# Mutations in an antibody Fv against a cold-shock protein

The target is a cold-shock protein: MQGTVATYDAATRSGVLLLDDGTELAFPARAFDASGLRLLRLGQRVRVETDGAGEIVRVTLPTMP

The starting Fv, numbered sequentially along each chain: VH: EVQLVQSGAEVKKPGSSVKVSCKASGGTFSGRAVSWVRQAPGQGLEWMGGILSDIGLLNYAQKFQGRVTITADESTSTAYMELSSLRSEDTAVYYCARGPKNHLFYLASWGQGTLVTVSS VL: NFMLTQPHSVSESPGKTVTISCTRSSGSIGSHSVYWYQQRPGSAPTTVIYRNKYRPSGVPDRFSGSIDSSSNSASLTISGLKTEDEADYYCQSGQMRKFIAVFGGGTKLTVL

Structure prediction before any mutation:
Amino acid sequence: MQGTVATYDAATRSGVLLLDDGTELAFPARAFDASGLRLLRLGQRVRVETDGAGEIVRVTLPTMP
Amino acid sequence: EVQLVQSGAEVKKPGSSVKVSCKASGGTFSGRAVSWVRQAPGQGLEWMGGILSDIGLLNYAQKFQGRVTITADESTSTAYMELSSLRSEDTAVYYCARGPKNHLFYLASWGQGTLVTVSS
Amino acid sequence: NFMLTQPHSVSESPGKTVTISCTRSSGSIGSHSVYWYQQRPGSAPTTVIYRNKYRPSGVPDRFSGSIDSSSNSASLTISGLKTEDEADYYCQSGQMRKFIAVFGGGTKLTVL
């Protein structure tokens, strides 16, 4: 599923994103770290990956594998 | 299914403090936002504040800033709300509510409520 | 900061349809998810609509939610009204860049 970065705190490497359906989700540092990205910017388009329990496990660019 | 079990009713004098607990029975608060919501007799629901410990989010409604403290203890699956400098208008039922994993604002599960009566 | 305004009360006969409005004072209603809660006397609230339009398991399909960008409002619609629907109804939303939630003032639904 895809969304847009609403906040990103570089000190904690965590933040909040807004999904395409309007849902506000928090992502933890481990989900960002799984991307391999150095940072996220406000307004950045992202892809969100979840496990079978619905936990966010990766936040990355839509074009990345 | 999780149950949110709150501490029992309290009677308090003006100027004192109250600390209400909310335990997640059969679940946890890990990765989930916890909100505290109060309701004065005959009045509507009023959001007091919330915490999402995983990412260090904590905020309070402006009306309660300086008087409310919200904490969570993940080891005991218990959240707390402490309200200080109590006044008679703080007489209300206090609810905790928990969201789904990672969701900020959906209050999917609610505690049974804790009546706090402030009287002299 | 923003407010959510609801009518204080609405009433309608069994079998009919009622719509409860929730108007946002600032910022776009469509930019933030809206949630609807039902509260019966003496009980904690329960969810009837989440994420603008979805029903939790166990909520009848006669409950529906919608967003109207032109009036900057959300609506809860209850069709086929039953006496058991008599309750207080609250809308709730938040702000995208803050961890702040706001409830509407609540609407008392009477089924006569």

All structures and effects on binding described here are computed predictions rather than measurements.

Step 1. Heavy I55->N and heavy L104->W together are predicted to weaken binding relative to the starting design, which remains the reference. Heavy I55, in CDR-H2, rests against target S14 and A26. Heavy L104, in CDR-H3, lies against target V16 and E24 and shares a backbone hydrogen bond with E24. The variant cannot be placed reliably on the target, so its contacts are unknown. Either the polar amide or the bulky indole could be responsible.

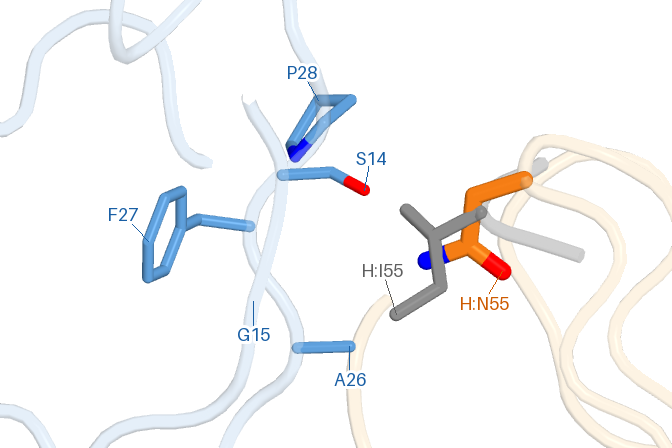
Heavy I55->N, overlaid on the reference pose near target S14, A26 and P28, with the old side chain gray, the new one orange and target residues blue. Dashes in these pictures mark polar contacts in a single prediction; the discussion ignores those that don't recur across predictions.

Step 2. With heavy L104->K, computed binding goes down. Leucine gives target V16 a nonpolar partner, whereas lysine brings a charge that is costly to bury. It might in principle pair with target E24, but no dependable binding mode emerges, which suggests that the hydrophobic contact matters more.

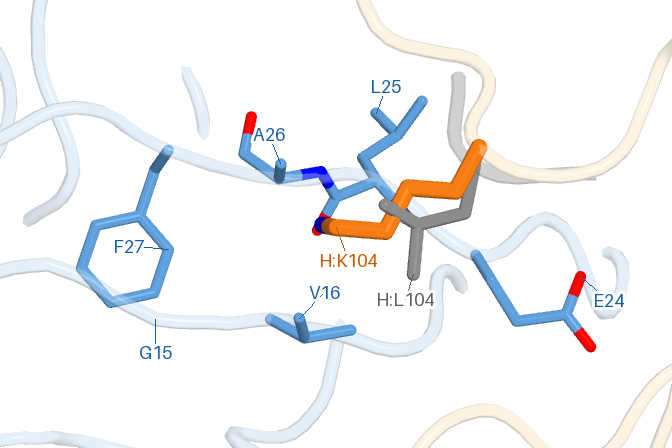
Heavy L104->K, superimposed on the reference pose beside target V16, E24 and A26.

Step 3. Light S33->K, in CDR-L1, is computed to be unfavorable. The serine forms a backbone-to-backbone hydrogen bond with target G22, and its hydroxyl reaches the backbone of target G22 and T23. A long lysine probably cannot reproduce such close contacts, although the variant's placement is too uncertain to show this.

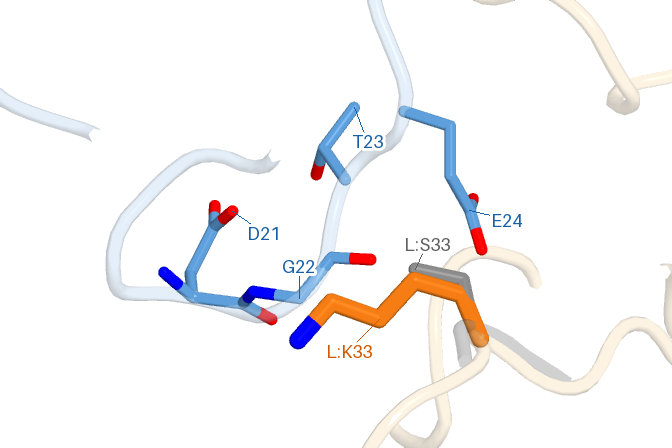
Light S33->K, overlaid on the reference pose next to target D21, G22, T23 and E24.

Step 4. Pairing light R51->D with light R97->Y is expected to reduce affinity. Light R51, in CDR-L2, forms a salt bridge with target D21 and a hydrogen bond with target T23, while light R97, in CDR-L3, only grazes target T7 and L42. The variant yields no trustworthy complex. An aspartate facing target D21 would turn attraction into repulsion, a plausible cause, but neither mutation is tested alone.

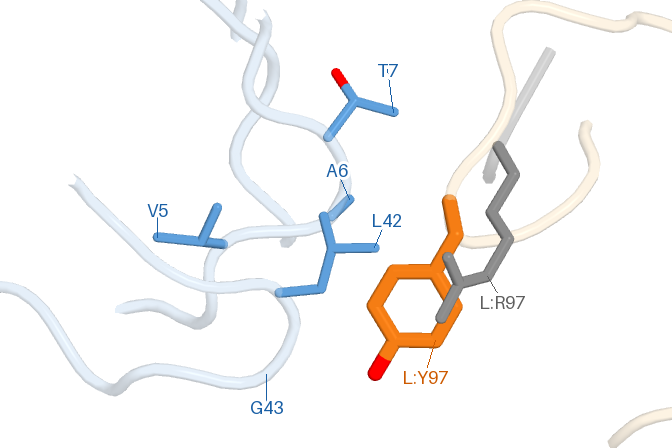
Light R97->Y, with target A6, T7 and L42 among the residues shown.

Step 5. Heavy F105->L, in CDR-H3, is predicted to weaken binding. The phenylalanine ring lies against target E24. Leucine is also hydrophobic but lacks a broad, flat face, so it may cover the glutamate less well. Its actual position is left unresolved.

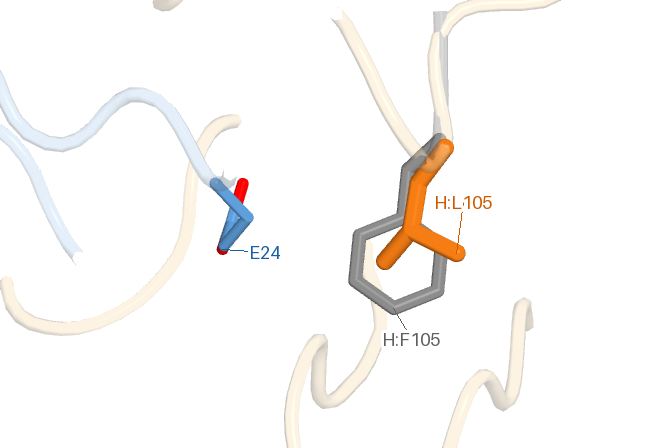
Heavy F105->L, laid onto the reference pose beside target E24.

Step 6. Computed binding goes down when heavy I55->L is combined with heavy L104->V. Both mutations keep an aliphatic side chain, yet the Fv has no well-defined position on the target. Leucine moves the branch point next to target S14 and A26, and the shorter valine may fall short of target V16. This step cannot separate the two effects.

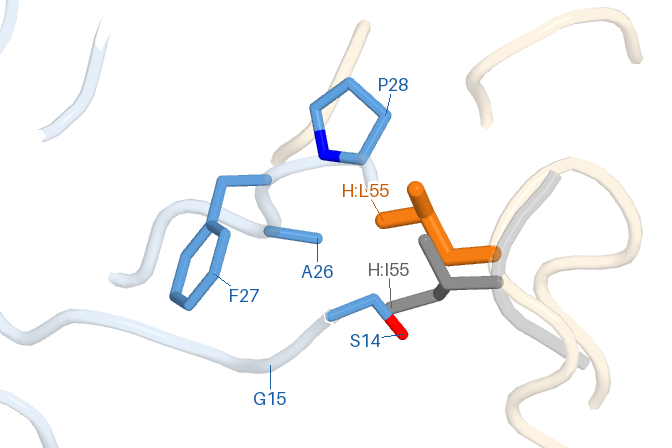
Heavy I55->L, shown with target S14, G15, A26, F27 and P28.

Step 7. The CDR-H3 mutation heavy H103->N is computed to be unfavorable. In the reference, the histidine leans on target L25. A smaller amide may offer less surface there, but without a credible model of the variant complex, the contacts give no firm explanation.

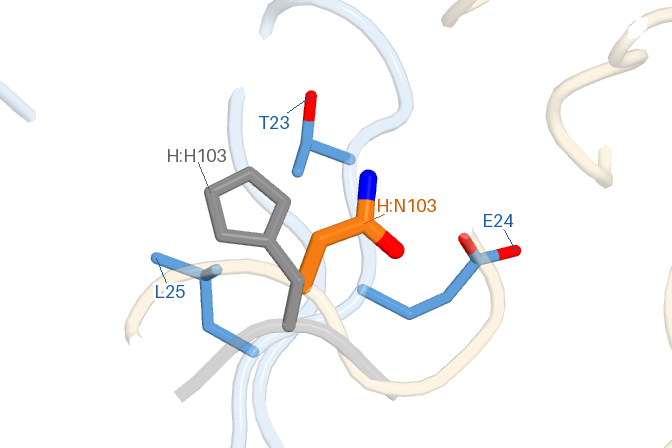
Heavy H103->N, superimposed on the reference pose near target T23, E24 and L25.

Step 8. Heavy L104->F is expected to reduce affinity. The ring preserves nonpolar character next to target V16, but the variant's binding mode is uncertain. Lysine and phenylalanine have each lost alone, and tryptophan and valine within pairs. A reasonable inference is that leucine has both the chemistry and the shape to meet target V16 while its backbone bonds to target E24.

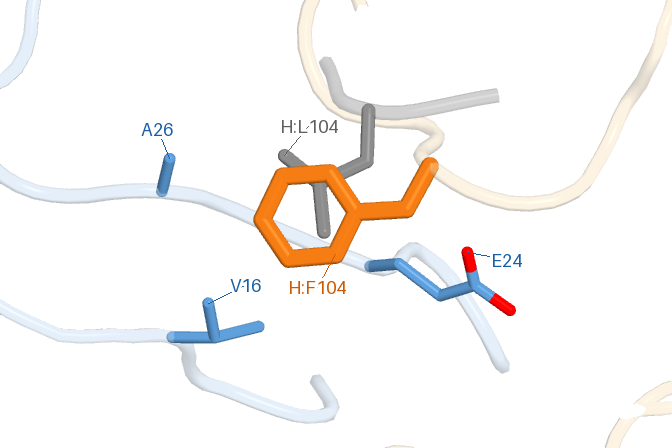
Heavy L104->F beside target V16, E24 and A26.

Step 9. Together, heavy N102->D and heavy H103->F are predicted to weaken binding. Heavy N102, in CDR-H3, pairs its backbone with target A26, while its side chain touches target I56 and hydrogen-bonds to the backbone of both residues. Aspartate removes the amide's donor and adds a charge near target E55, and phenylalanine puts a larger, nonpolar ring by target L25. Either could contribute, and the modelled complex is too doubtful to tell.

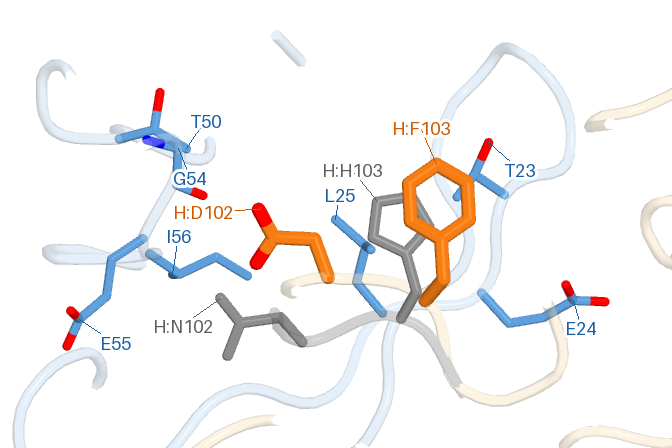
Heavy N102->D and H103->F, overlaid on the reference pose with target T23, L25, E55 and I56.

Step 10. On its own, heavy I55->L makes computed binding go down. Leucine is an isomer of isoleucine, so the loss presumably reflects how the side chain's shape fits target S14 and A26, though no new contacts can be assigned. It also means that the result of step 6 cannot be pinned on the valine alone.

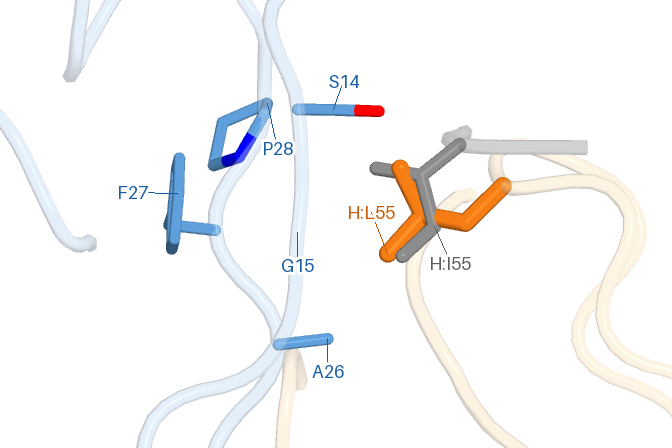
Heavy I55->L next to target S14, A26 and P28.

Step 11. Light S33->N is computed to be unfavorable, and the Fv again lacks a reliable placement. Asparagine can form hydrogen bonds, but its polar atoms sit farther out than the serine hydroxyl. Taken with the lysine result, this suggests little room for a larger residue against the backbone of target G22 and T23.

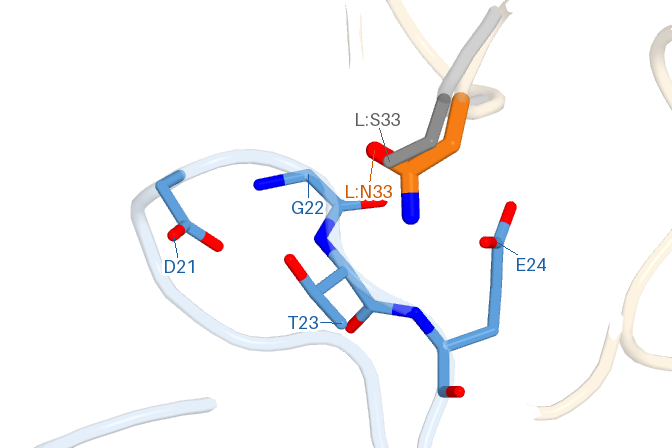
Light S33->N, laid onto the reference pose by target D21, G22, T23 and E24.

Step 12. Heavy N102->V is expected to reduce affinity. Valine cannot make the asparagine's side-chain hydrogen bonds to the backbone of target A26 and I56, and it may be too short to offer much in exchange. The prediction does not settle on a bound arrangement. The starting design is still the reference.

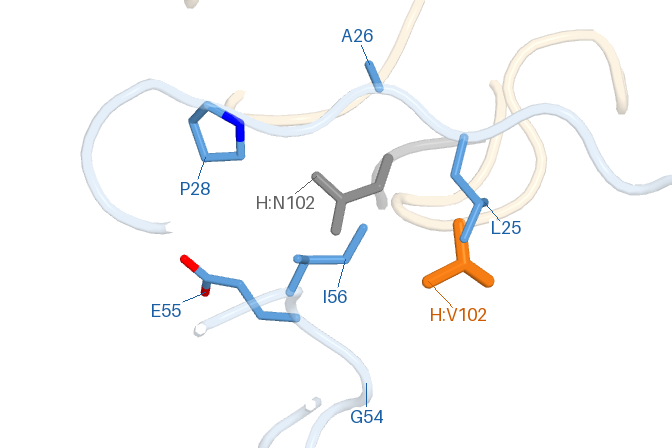
Heavy N102->V, superimposed on the reference pose among target L25, A26, E55 and I56.

Step 13. Heavy N102->Y is predicted to strengthen binding, and the variant becomes the reference. Tyrosine keeps the backbone hydrogen bond with target A26 and the contact with target I56. It gives up the amide's hydrogen bonds, but spreads across target L25, A26 and P28 and hydrogen-bonds to target R30. Light H32 also settles against target E24. The amide is thus replaceable, apparently by a side chain that covers more nonpolar surface than valine can and still has a polar tip.

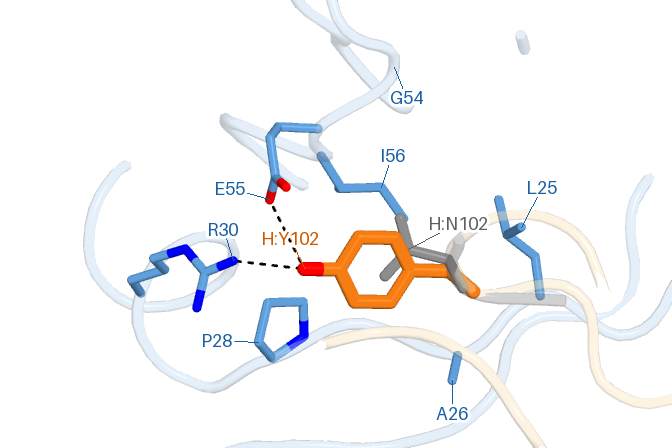
Heavy N102->Y, with target L25, A26, P28, R30 and I56.

Step 14. Computed binding goes up when heavy I55->M and light R97->S are added, and both are carried forward. In the tyrosine-bearing reference, heavy I55 touches target S14 and P28, whereas methionine lies along target A26, F27 and P28. Light position 97 stays peripheral, with the serine just brushing target T7. Elsewhere, light Y35 and the backbone of light S33 gain hydrogen bonds to target E24, and light R51 gains one to the backbone of target D21. Heavy Y102 loses its side-chain contacts with target A26 and P28, and heavy H103 leaves target L25. Flexible, unbranched methionine may follow this surface better than isoleucine or leucine, but this step alone cannot credit either mutation.

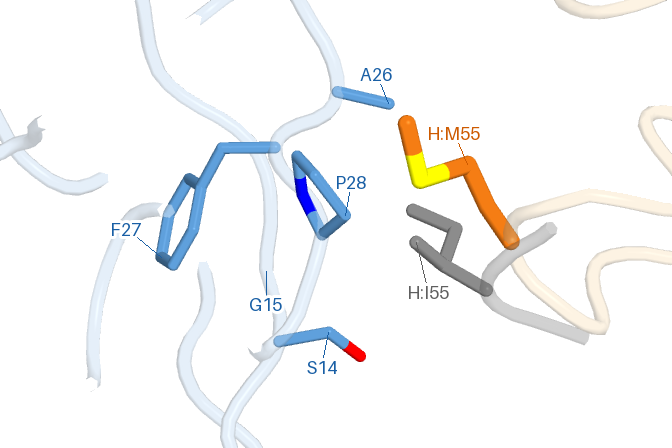
Heavy I55->M alongside target S14, A26, F27 and P28.

Step 15. Heavy H103->E is expected to enhance affinity greatly, and it joins the reference. The histidine by now rests against target T23, and the glutamate does the same. Light S33 gains a close contact with target E24, while heavy L104 loses its side-chain contact with that residue. These small shifts do not explain so large a gain, and no salt bridge to the target appears for the new charge.

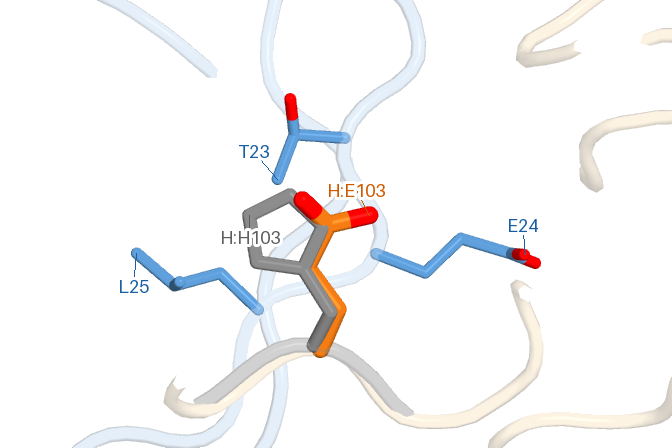
Heavy H103->E near target T23, E24 and L25.

Step 16. Light S97->R leaves computed binding about the same, so the reference keeps serine. The restored arginine lies against target T7, which serine only skims, but the added contact brings no clear benefit. This indifference suggests that heavy M55 accounts for most of the gain in step 14, although the comparison is made with heavy E103 present.

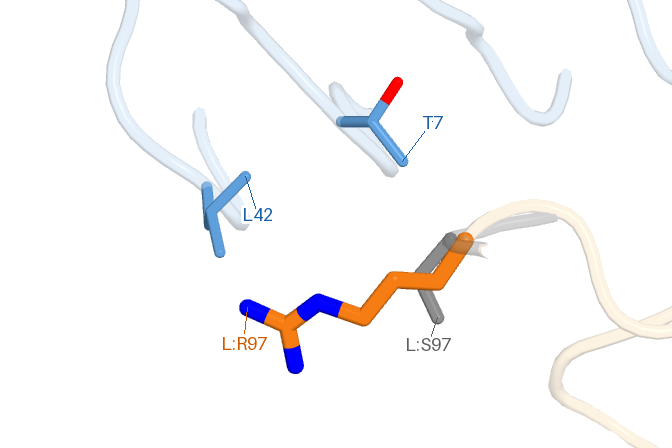
Light S97->R, shown with target T7 and L42.

The best design overall comes from step 15 and carries heavy I55->M, N102->Y and H103->E, plus light R97->S. Its computed binding is far stronger than that of the starting design, and its interface is predicted with confidence.

Its sequence: VH: EVQLVQSGAEVKKPGSSVKVSCKASGGTFSGRAVSWVRQAPGQGLEWMGGILSDMGLLNYAQKFQGRVTITADESTSTAYMELSSLRSEDTAVYYCARGPKYELFYLASWGQGTLVTVSS VL: NFMLTQPHSVSESPGKTVTISCTRSSGSIGSHSVYWYQQRPGSAPTTVIYRNKYRPSGVPDRFSGSIDSSSNSASLTISGLKTEDEADYYCQSGQMSKFIAVFGGGTKLTVL

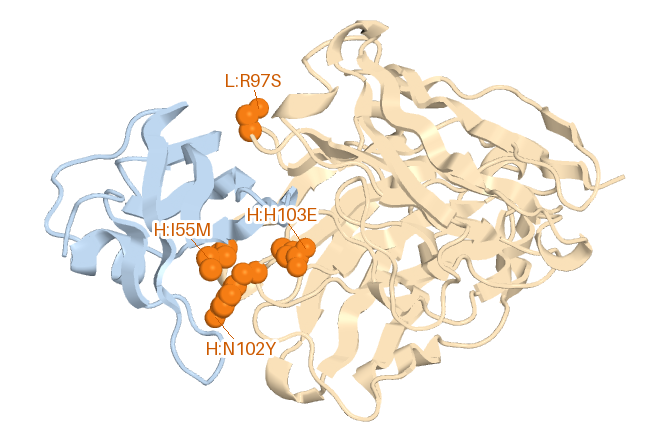
The whole final complex, with the target pale blue, the Fv pale orange and the side chains that differ from the start as orange spheres.

The predictions favor a binder that follows the target from D21 to P28, with CDR-H3 pairing along the strand through backbone hydrogen bonds from heavy 102 to target A26 and from heavy 104 to target E24. At heavy 102 they favor tyrosine, whose ring covers target L25 and I56. Its polar partner seems less fixed, being target R30 at first and target E55 in the final complex. They prefer leucine at heavy 104 against target V16, phenylalanine at heavy 105 over target E24, and probably methionine at heavy 55 along target A26 to P28. Glutamate is strongly favored at heavy 103, for reasons the contacts leave open.

Polar contacts surround this core. Heavy K101 and light R51 supply positive charges for target E55 and D21, respectively. The small light S33 bonds to the backbone of target G22, and both it and light Y35 hydrogen-bond to target E24. Light M96 covers target A6 and V16, though it is never varied, nor are heavy K101 and light Y35. Light 97 accepts serine or arginine.

The predictions argue against larger residues at light 33, a charge or a ring at heavy 104, leucine at heavy 55 or 105, valine at heavy 102, asparagine at heavy 103 and, less certainly, an acid facing target D21. Since even conservative hydrophobic swaps lower computed binding, side-chain shape appears to matter alongside polarity at this site.